User: What surface does this binder cover on the DUF721 domain-containing protein from a candidate division TA06 bacterium?

Target: MERIGKILDSLVDTLGLKKKINEEKVMALWEKAVNRRVAERTRPIKIQGSKLLVEVSGSSWRNELIFLKPELIRKLNSMVGRVVIDDIIFVAGAGPDSQG

Starting binder: SPEEAEERRVLTLAEGRAYARELEAKYGKASEMGRRFVEKFREIVEKFELTKADVFLLIIRYKILSRQGEASFDLWMRLLSEKMAEALARAAQ

Reply: It covers the target's N-terminal segment and the helices that follow. Target I4, I7, L8, L11, L15, L17 and I21 form a hydrophobic strip, with charged E2 and R3 at one end and K20, E24 and K25 at the other. The binder meets it mainly with its fourth and fifth helices and a loop. All structures and binding effects here are computed estimates that experiments would have to confirm.

User: Taking the starting binder as the reference, what about F to D at position 48, D to Y at 54 and K to V at 83?

Reply: The combination is disfavored by the calculation. In the reference, binder F48 lies against target E2, I4 and I7, D54 forms a salt bridge with target R3, and K83 touches target I7 and L11. The variant has no reliable pose, so its contacts are unknown and no single change can be blamed.

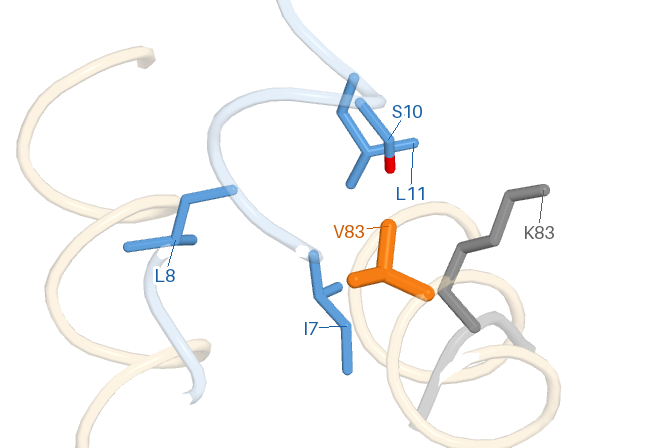
K to V at 83, overlaid on the reference pose near target I7 and L11, with the old side chain gray, the new orange and target residues blue. Here and below, any dashes link polar atoms that lie close in one sampled model; the text goes by what most predictions agree on, which may be fewer bonds.

User: What do L to M at position 65 and L to F at both 79 and 80 do?

Reply: They are computed to be about neutral, so the reference stays. Binder M65 keeps target L17, F79 adds target T14, and F80 reaches beyond target L11 to I4, I7 and L8. Binder W76 and K83 each lose a contact, however, so the rings may just redistribute the packing.

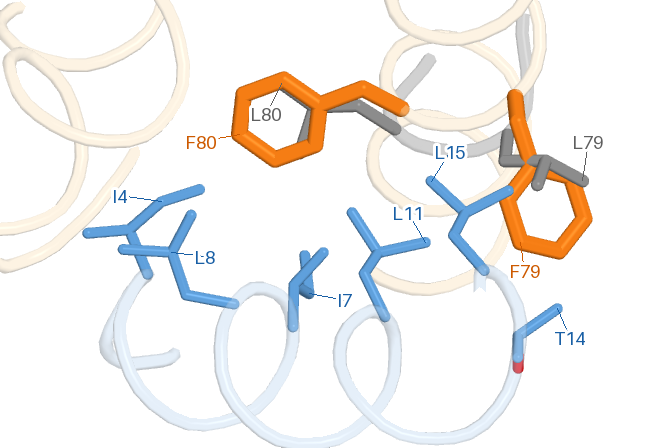
L to F at 79 and 80, with target I4, I7, L8, L11, T14 and L15.

User: And I to L at position 60?

Reply: Predicted binding hardly changes. Binder I60 rests on target I21, E24 and K25, whereas L60 makes no consistent contact and its neighbors lose some packing. The contacts do not explain why this costs so little.

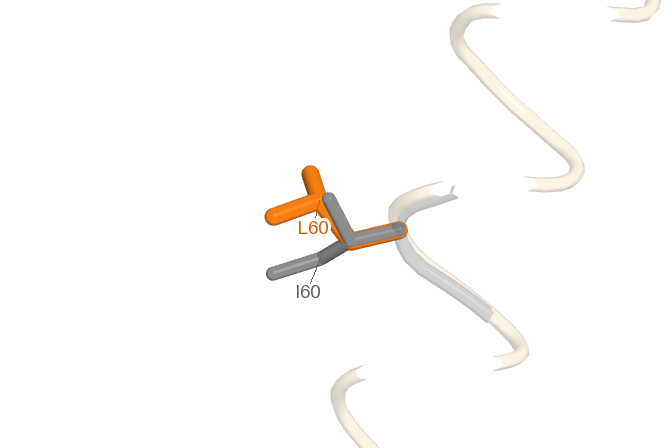
I to L at 60, with the old binder overlaid on the new pose.

User: How about E to D at position 49 with R to L at 90?

Reply: The calculation is indifferent to this step. Binder D49 preserves the backbone hydrogen bonds to target E2 and I4. Binder L90 gives up the salt bridge to target E2, which suggests that this charge pair is dispensable.

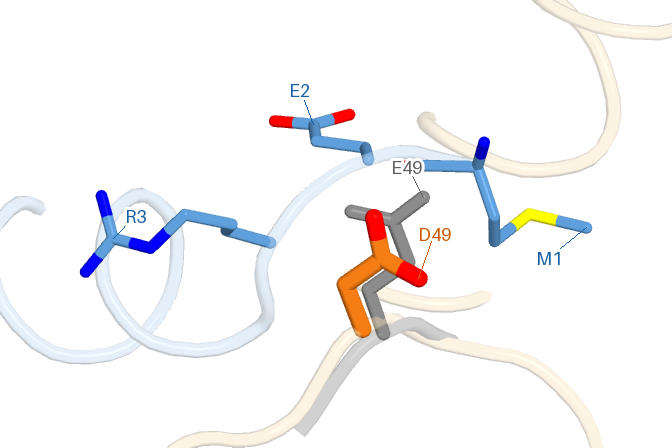
E to D at 49, beside target M1, E2 and R3.

User: What happens with F to W at position 56?

Reply: The change is computed to be neutral. Either ring lies against target K25 and L29, so the larger one finds no new partner.

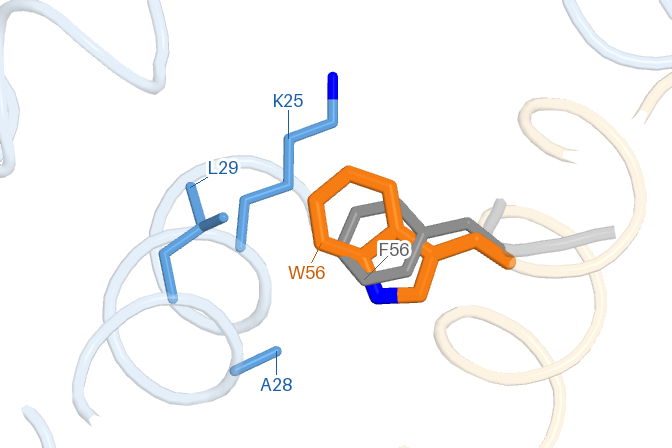
F to W at 56, near target K25, A28 and L29.

User: And I to A at position 64?

Reply: This is predicted to improve binding greatly, and it becomes the reference. Binder I64 touches target K20, I21 and E24, while A64 touches only E24. Around it, binder R61 trades its contacts with target L8 for a salt bridge to target E24, and binder W76 gains target L8 and L11. The branched isoleucine probably crowds the target helix, and a methyl group lets the surfaces settle together.

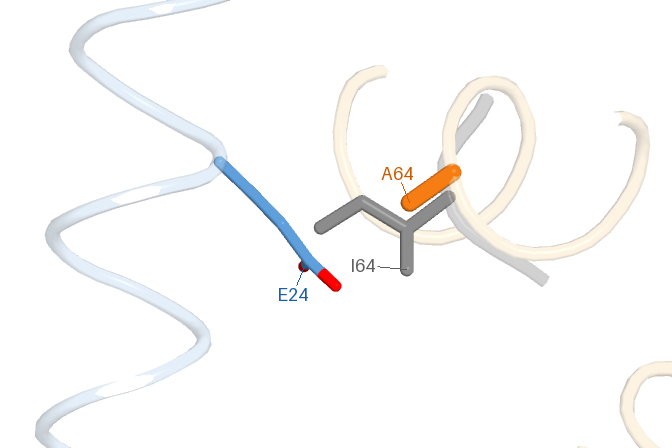
I to A at 64 beside target E24, with the old binder overlaid on the new pose.

User: What about L to F at position 50, F to Y at 56 and L to Y at 80?

Reply: The calculation strongly disfavors the set. Binder F50 only grazes target I4, which L50 packs against, and Y56 loosens the contact with target K25, A28 and L29. Binder Y80 adds target I7 and L8, but may bury a hydroxyl among nonpolar groups. The bridge from binder R61 to target E24 also disappears, and the causes cannot be separated.

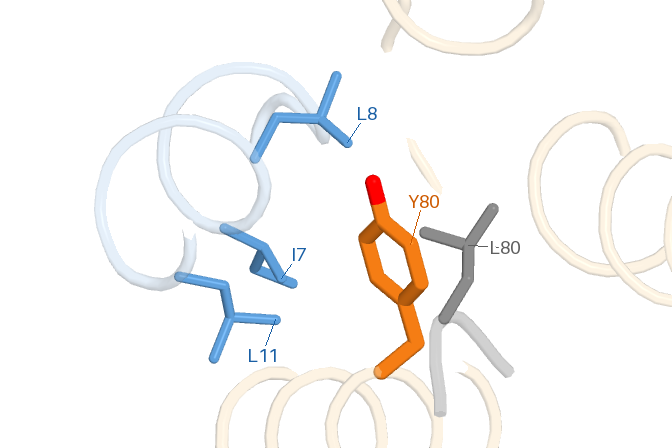
L to Y at 80, among target I7, L8 and L11.

User: How does L to K at position 75 fare?

Reply: On this reference it is computed to be very unfavorable. Binder L75 has no persistent target contact here, while K75 reaches target L15. Elsewhere, binder R61 loses its bridge to target E24 and returns to target L8, and binder A64 loses E24 too. The cost may come from this wider rearrangement more than from the lysine's own contact.

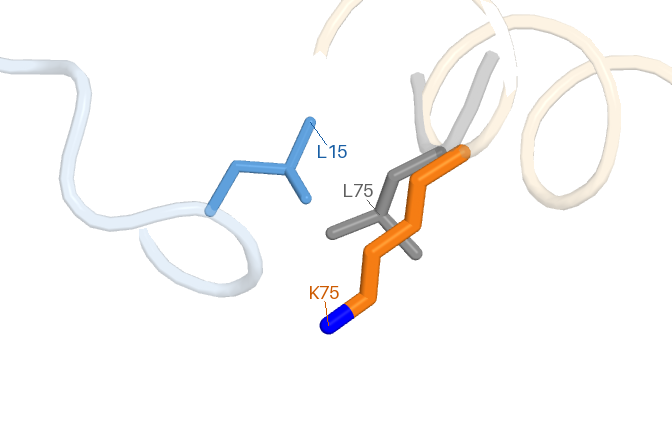
L to K at 75 near target L15, with the old binder overlaid on the new pose.

User: And D to F at position 54?

Reply: It is predicted to impair binding severely, leaving no dependable pose. Binder D54 pairs with target R3 and sits against target I4. Phenylalanine removes the charge and adds bulk, and either could matter. Since this change stands alone, the tyrosine at 54 may also have contributed to the first step's result.

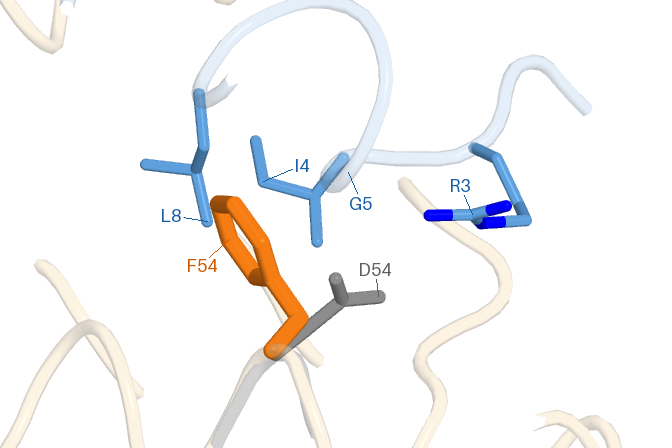
D to F at 54, overlaid on the reference pose by target R3, I4, G5 and L8.

User: What about L to Q at position 57 with R to M at 61?

Reply: The pair is favored by the calculation and is carried forward in a new reference. Binder Q57 keeps the contact with target L8. Binder M61 gives up arginine's bridge to target E24 but lies across target L8, V12 and I21, while binder L65 regains target L17. A flexible, uncharged chain plausibly suits this hydrophobic patch, although the step does not isolate it.

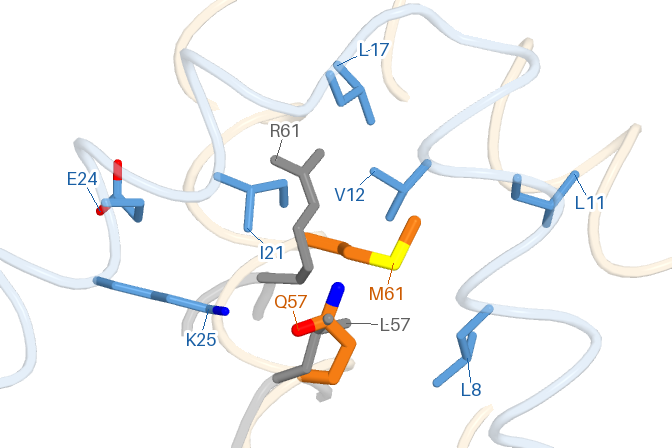
R to M at 61 and L to Q at 57, with target L8, V12, I21 and E24.

User: Then E to S at position 49, M to W at 61 and L to I at 65?

Reply: Together they are computed to be unfavorable. Binder S49 retains the backbone hydrogen bonds and adds one to target M1, W61 adds target L11, and I65 keeps target L17. Binder F56 loses target K25. Tryptophan may be too bulky, but these contacts offer no clear explanation.

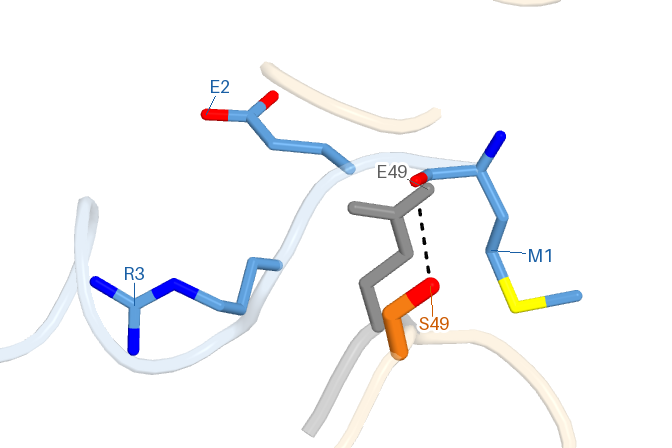
E to S at 49, beside target M1, E2 and R3.

User: What do L to V at position 23 and Q to L at 57 do?

Reply: They leave predicted binding about the same, so the reference keeps Q57. Binder position 23 has no lasting target contact with either residue, and L57 adds target I21 to L8. Restoring leucine matters so little that M61 looks the likelier source of the earlier gain.

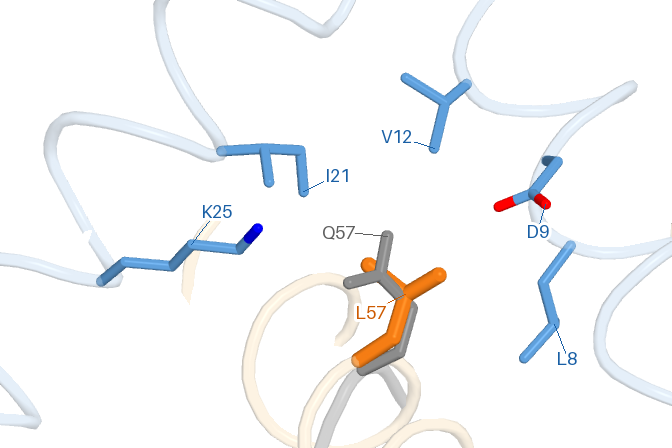
Q to L at 57, near target L8, V12 and I21.

User: And E to G at position 49?

Reply: The calculation shows no real preference. Binder G49 loses the packing against target M1 and R3 but keeps the backbone hydrogen bonds to target E2 and I4. This position appears to work through its main chain, which needs no side chain to pair up.

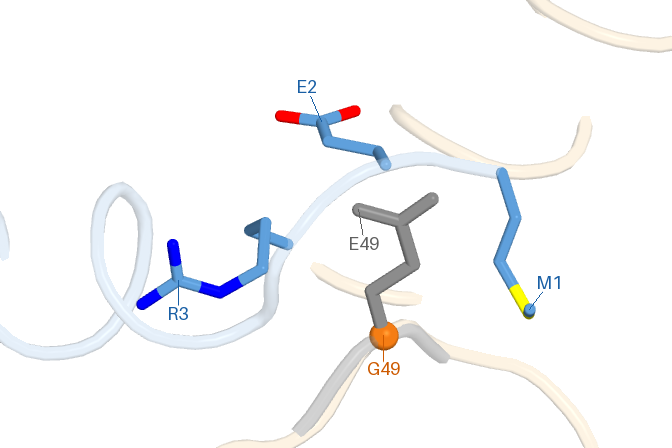
E to G at 49, alongside target M1, E2 and R3.

User: How about L to E at position 50, L to I at 75 and A to I at 87?

Reply: This step is strongly disfavored by the calculation, and no trustworthy pose emerges. In the reference, binder L50 brushes target I4, L75 touches target L15, and A87 skims target E2 and I7. A charge near I4 or extra bulk near I7 could disturb the fit, but neither is examined alone.

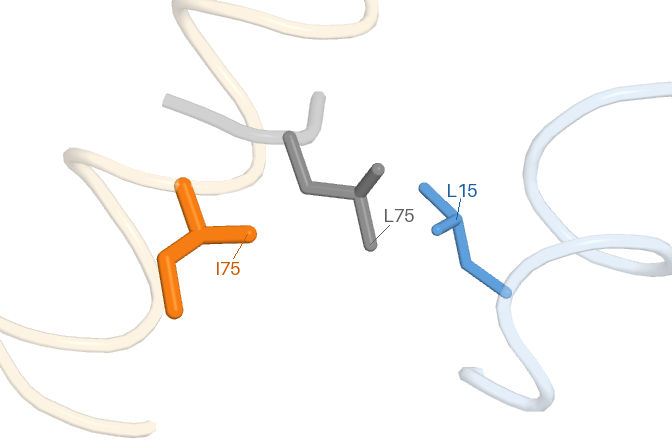
L to I at 75, overlaid on the reference pose near target L15.

User: What about F to L at position 48, D to L at 54 and F to R at 56?

Reply: These are predicted to impair binding. Binder L48 keeps target I4 and gains M1 but loses E2 and I7. Binder L54 touches target R3 without a salt bridge, and R56 drops the ring's contacts with target K25, A28 and L29. Binder E49 takes over the bridge to R3 but loses its backbone bond to target I4. Both ends of the interface change, so the cause is uncertain.

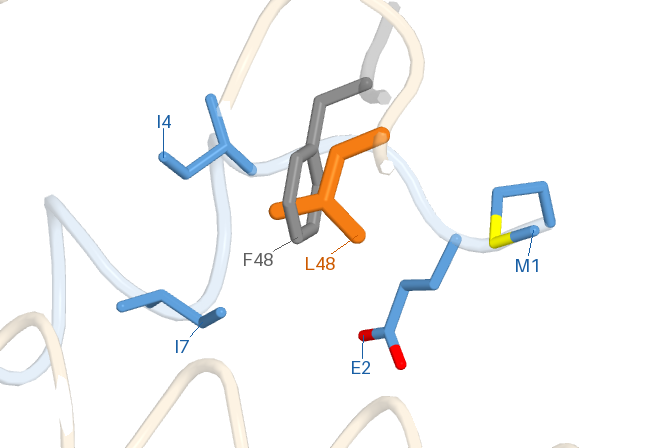
F to L at 48, with target M1, E2, I4 and I7.

User: And R to M at position 67?

Reply: The calculation disfavors it. Binder R67 forms a salt bridge with target E24, whereas M67 scarcely reaches it, and binder K63 loses that contact too. The same substitution is part of a favorable step at 61, facing hydrophobic residues, but this acidic partner seems to call for a positive charge.

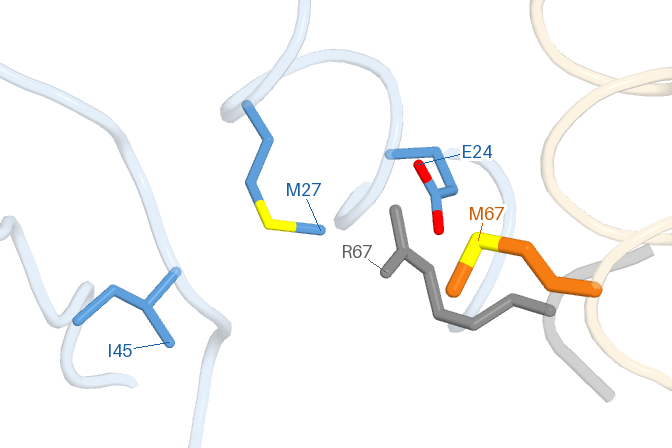
R to M at 67, near target E24, M27 and I45.

User: What happens with I to D at position 44, L to A at 58 and K to E at 63?

Reply: The trio is computed to be unfavorable. Binder D44 still touches target I4 but puts a charge against it, A58 nearly loses target L8, and E63 brings a negative charge close to target E24. Each is a plausible cost, with its share unknown.

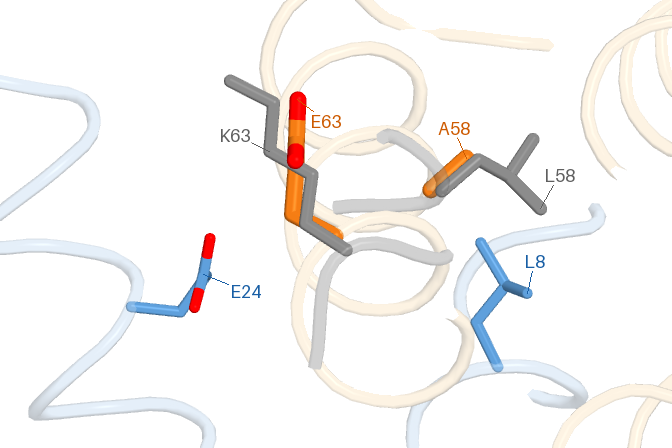
K to E at 63 and L to A at 58, with target L8 and E24.

User: And I to L at position 60, Q to L at 68 and L to K at 75?

Reply: This combination is predicted to improve binding and becomes the reference. Binder L60 keeps target I21, E24 and K25, and K75 keeps target L15. Binder L68 packs against target K20, which Q68 only brushes, and binder A64 gains K20 too, while F56 loses target L29. Leucine may suit the hydrocarbon part of K20, but no change is isolated. K75 alone is very unfavorable on an earlier reference, so its effect seems to depend on context, perhaps because there is now no R61 bridge to lose.

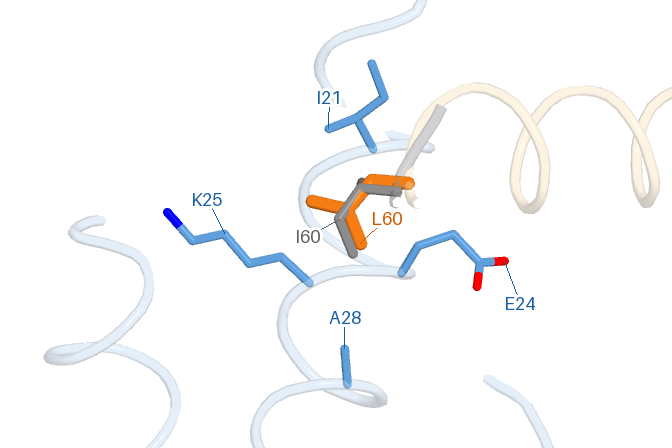
I to L at 60, against target I21, E24, K25 and A28.

User: Which design comes out best, and what does this target want from a binder?

Reply: The best is this latest reference, carrying Q57, L60, M61, A64, L68 and K75. It has a confidently modelled interface and is predicted to bind far better than the start.

Final binder: SPEEAEERRVLTLAEGRAYARELEAKYGKASEMGRRFVEKFREIVEKFELTKADVFQLILMYKALSRLGEASFDKWMRLLSEKMAEALARAAQ

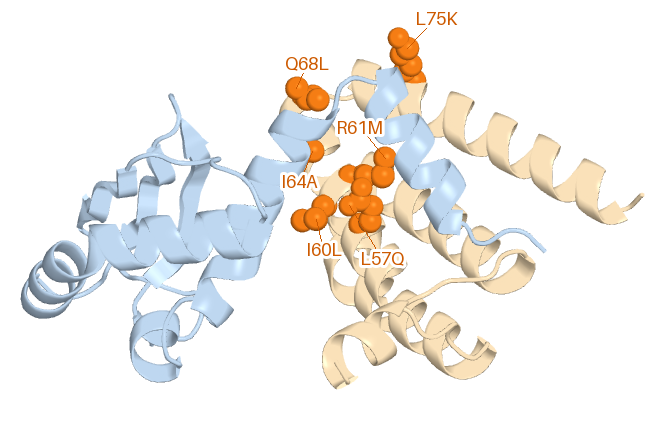
The final complex, with the target pale blue, the binder pale orange and side chains that differ from the start as orange spheres.

The predictions favor nonpolar cover along the target's hydrophobic strip: binder I44, F48 and M84 around target I4, binder L58 and M61 on target L8, and binder W76, L79 and L80 over target L11 and L15. They favor a small residue at binder 64, the clearest single gain, with aliphatic neighbors at 60, 65 and 68 and a ring at 56. Charge is favored where it has a partner, with binder D54 facing target R3 and binder R67 facing target E24. Binder 49 supplies backbone hydrogen bonds and tolerates different side chains.

The predictions argue against a ring at binder 54, a return to isoleucine at 64 and removal of the charge at 67. Less certainly, because the changes come in groups, they also argue against acidic residues beside target I4 or E24.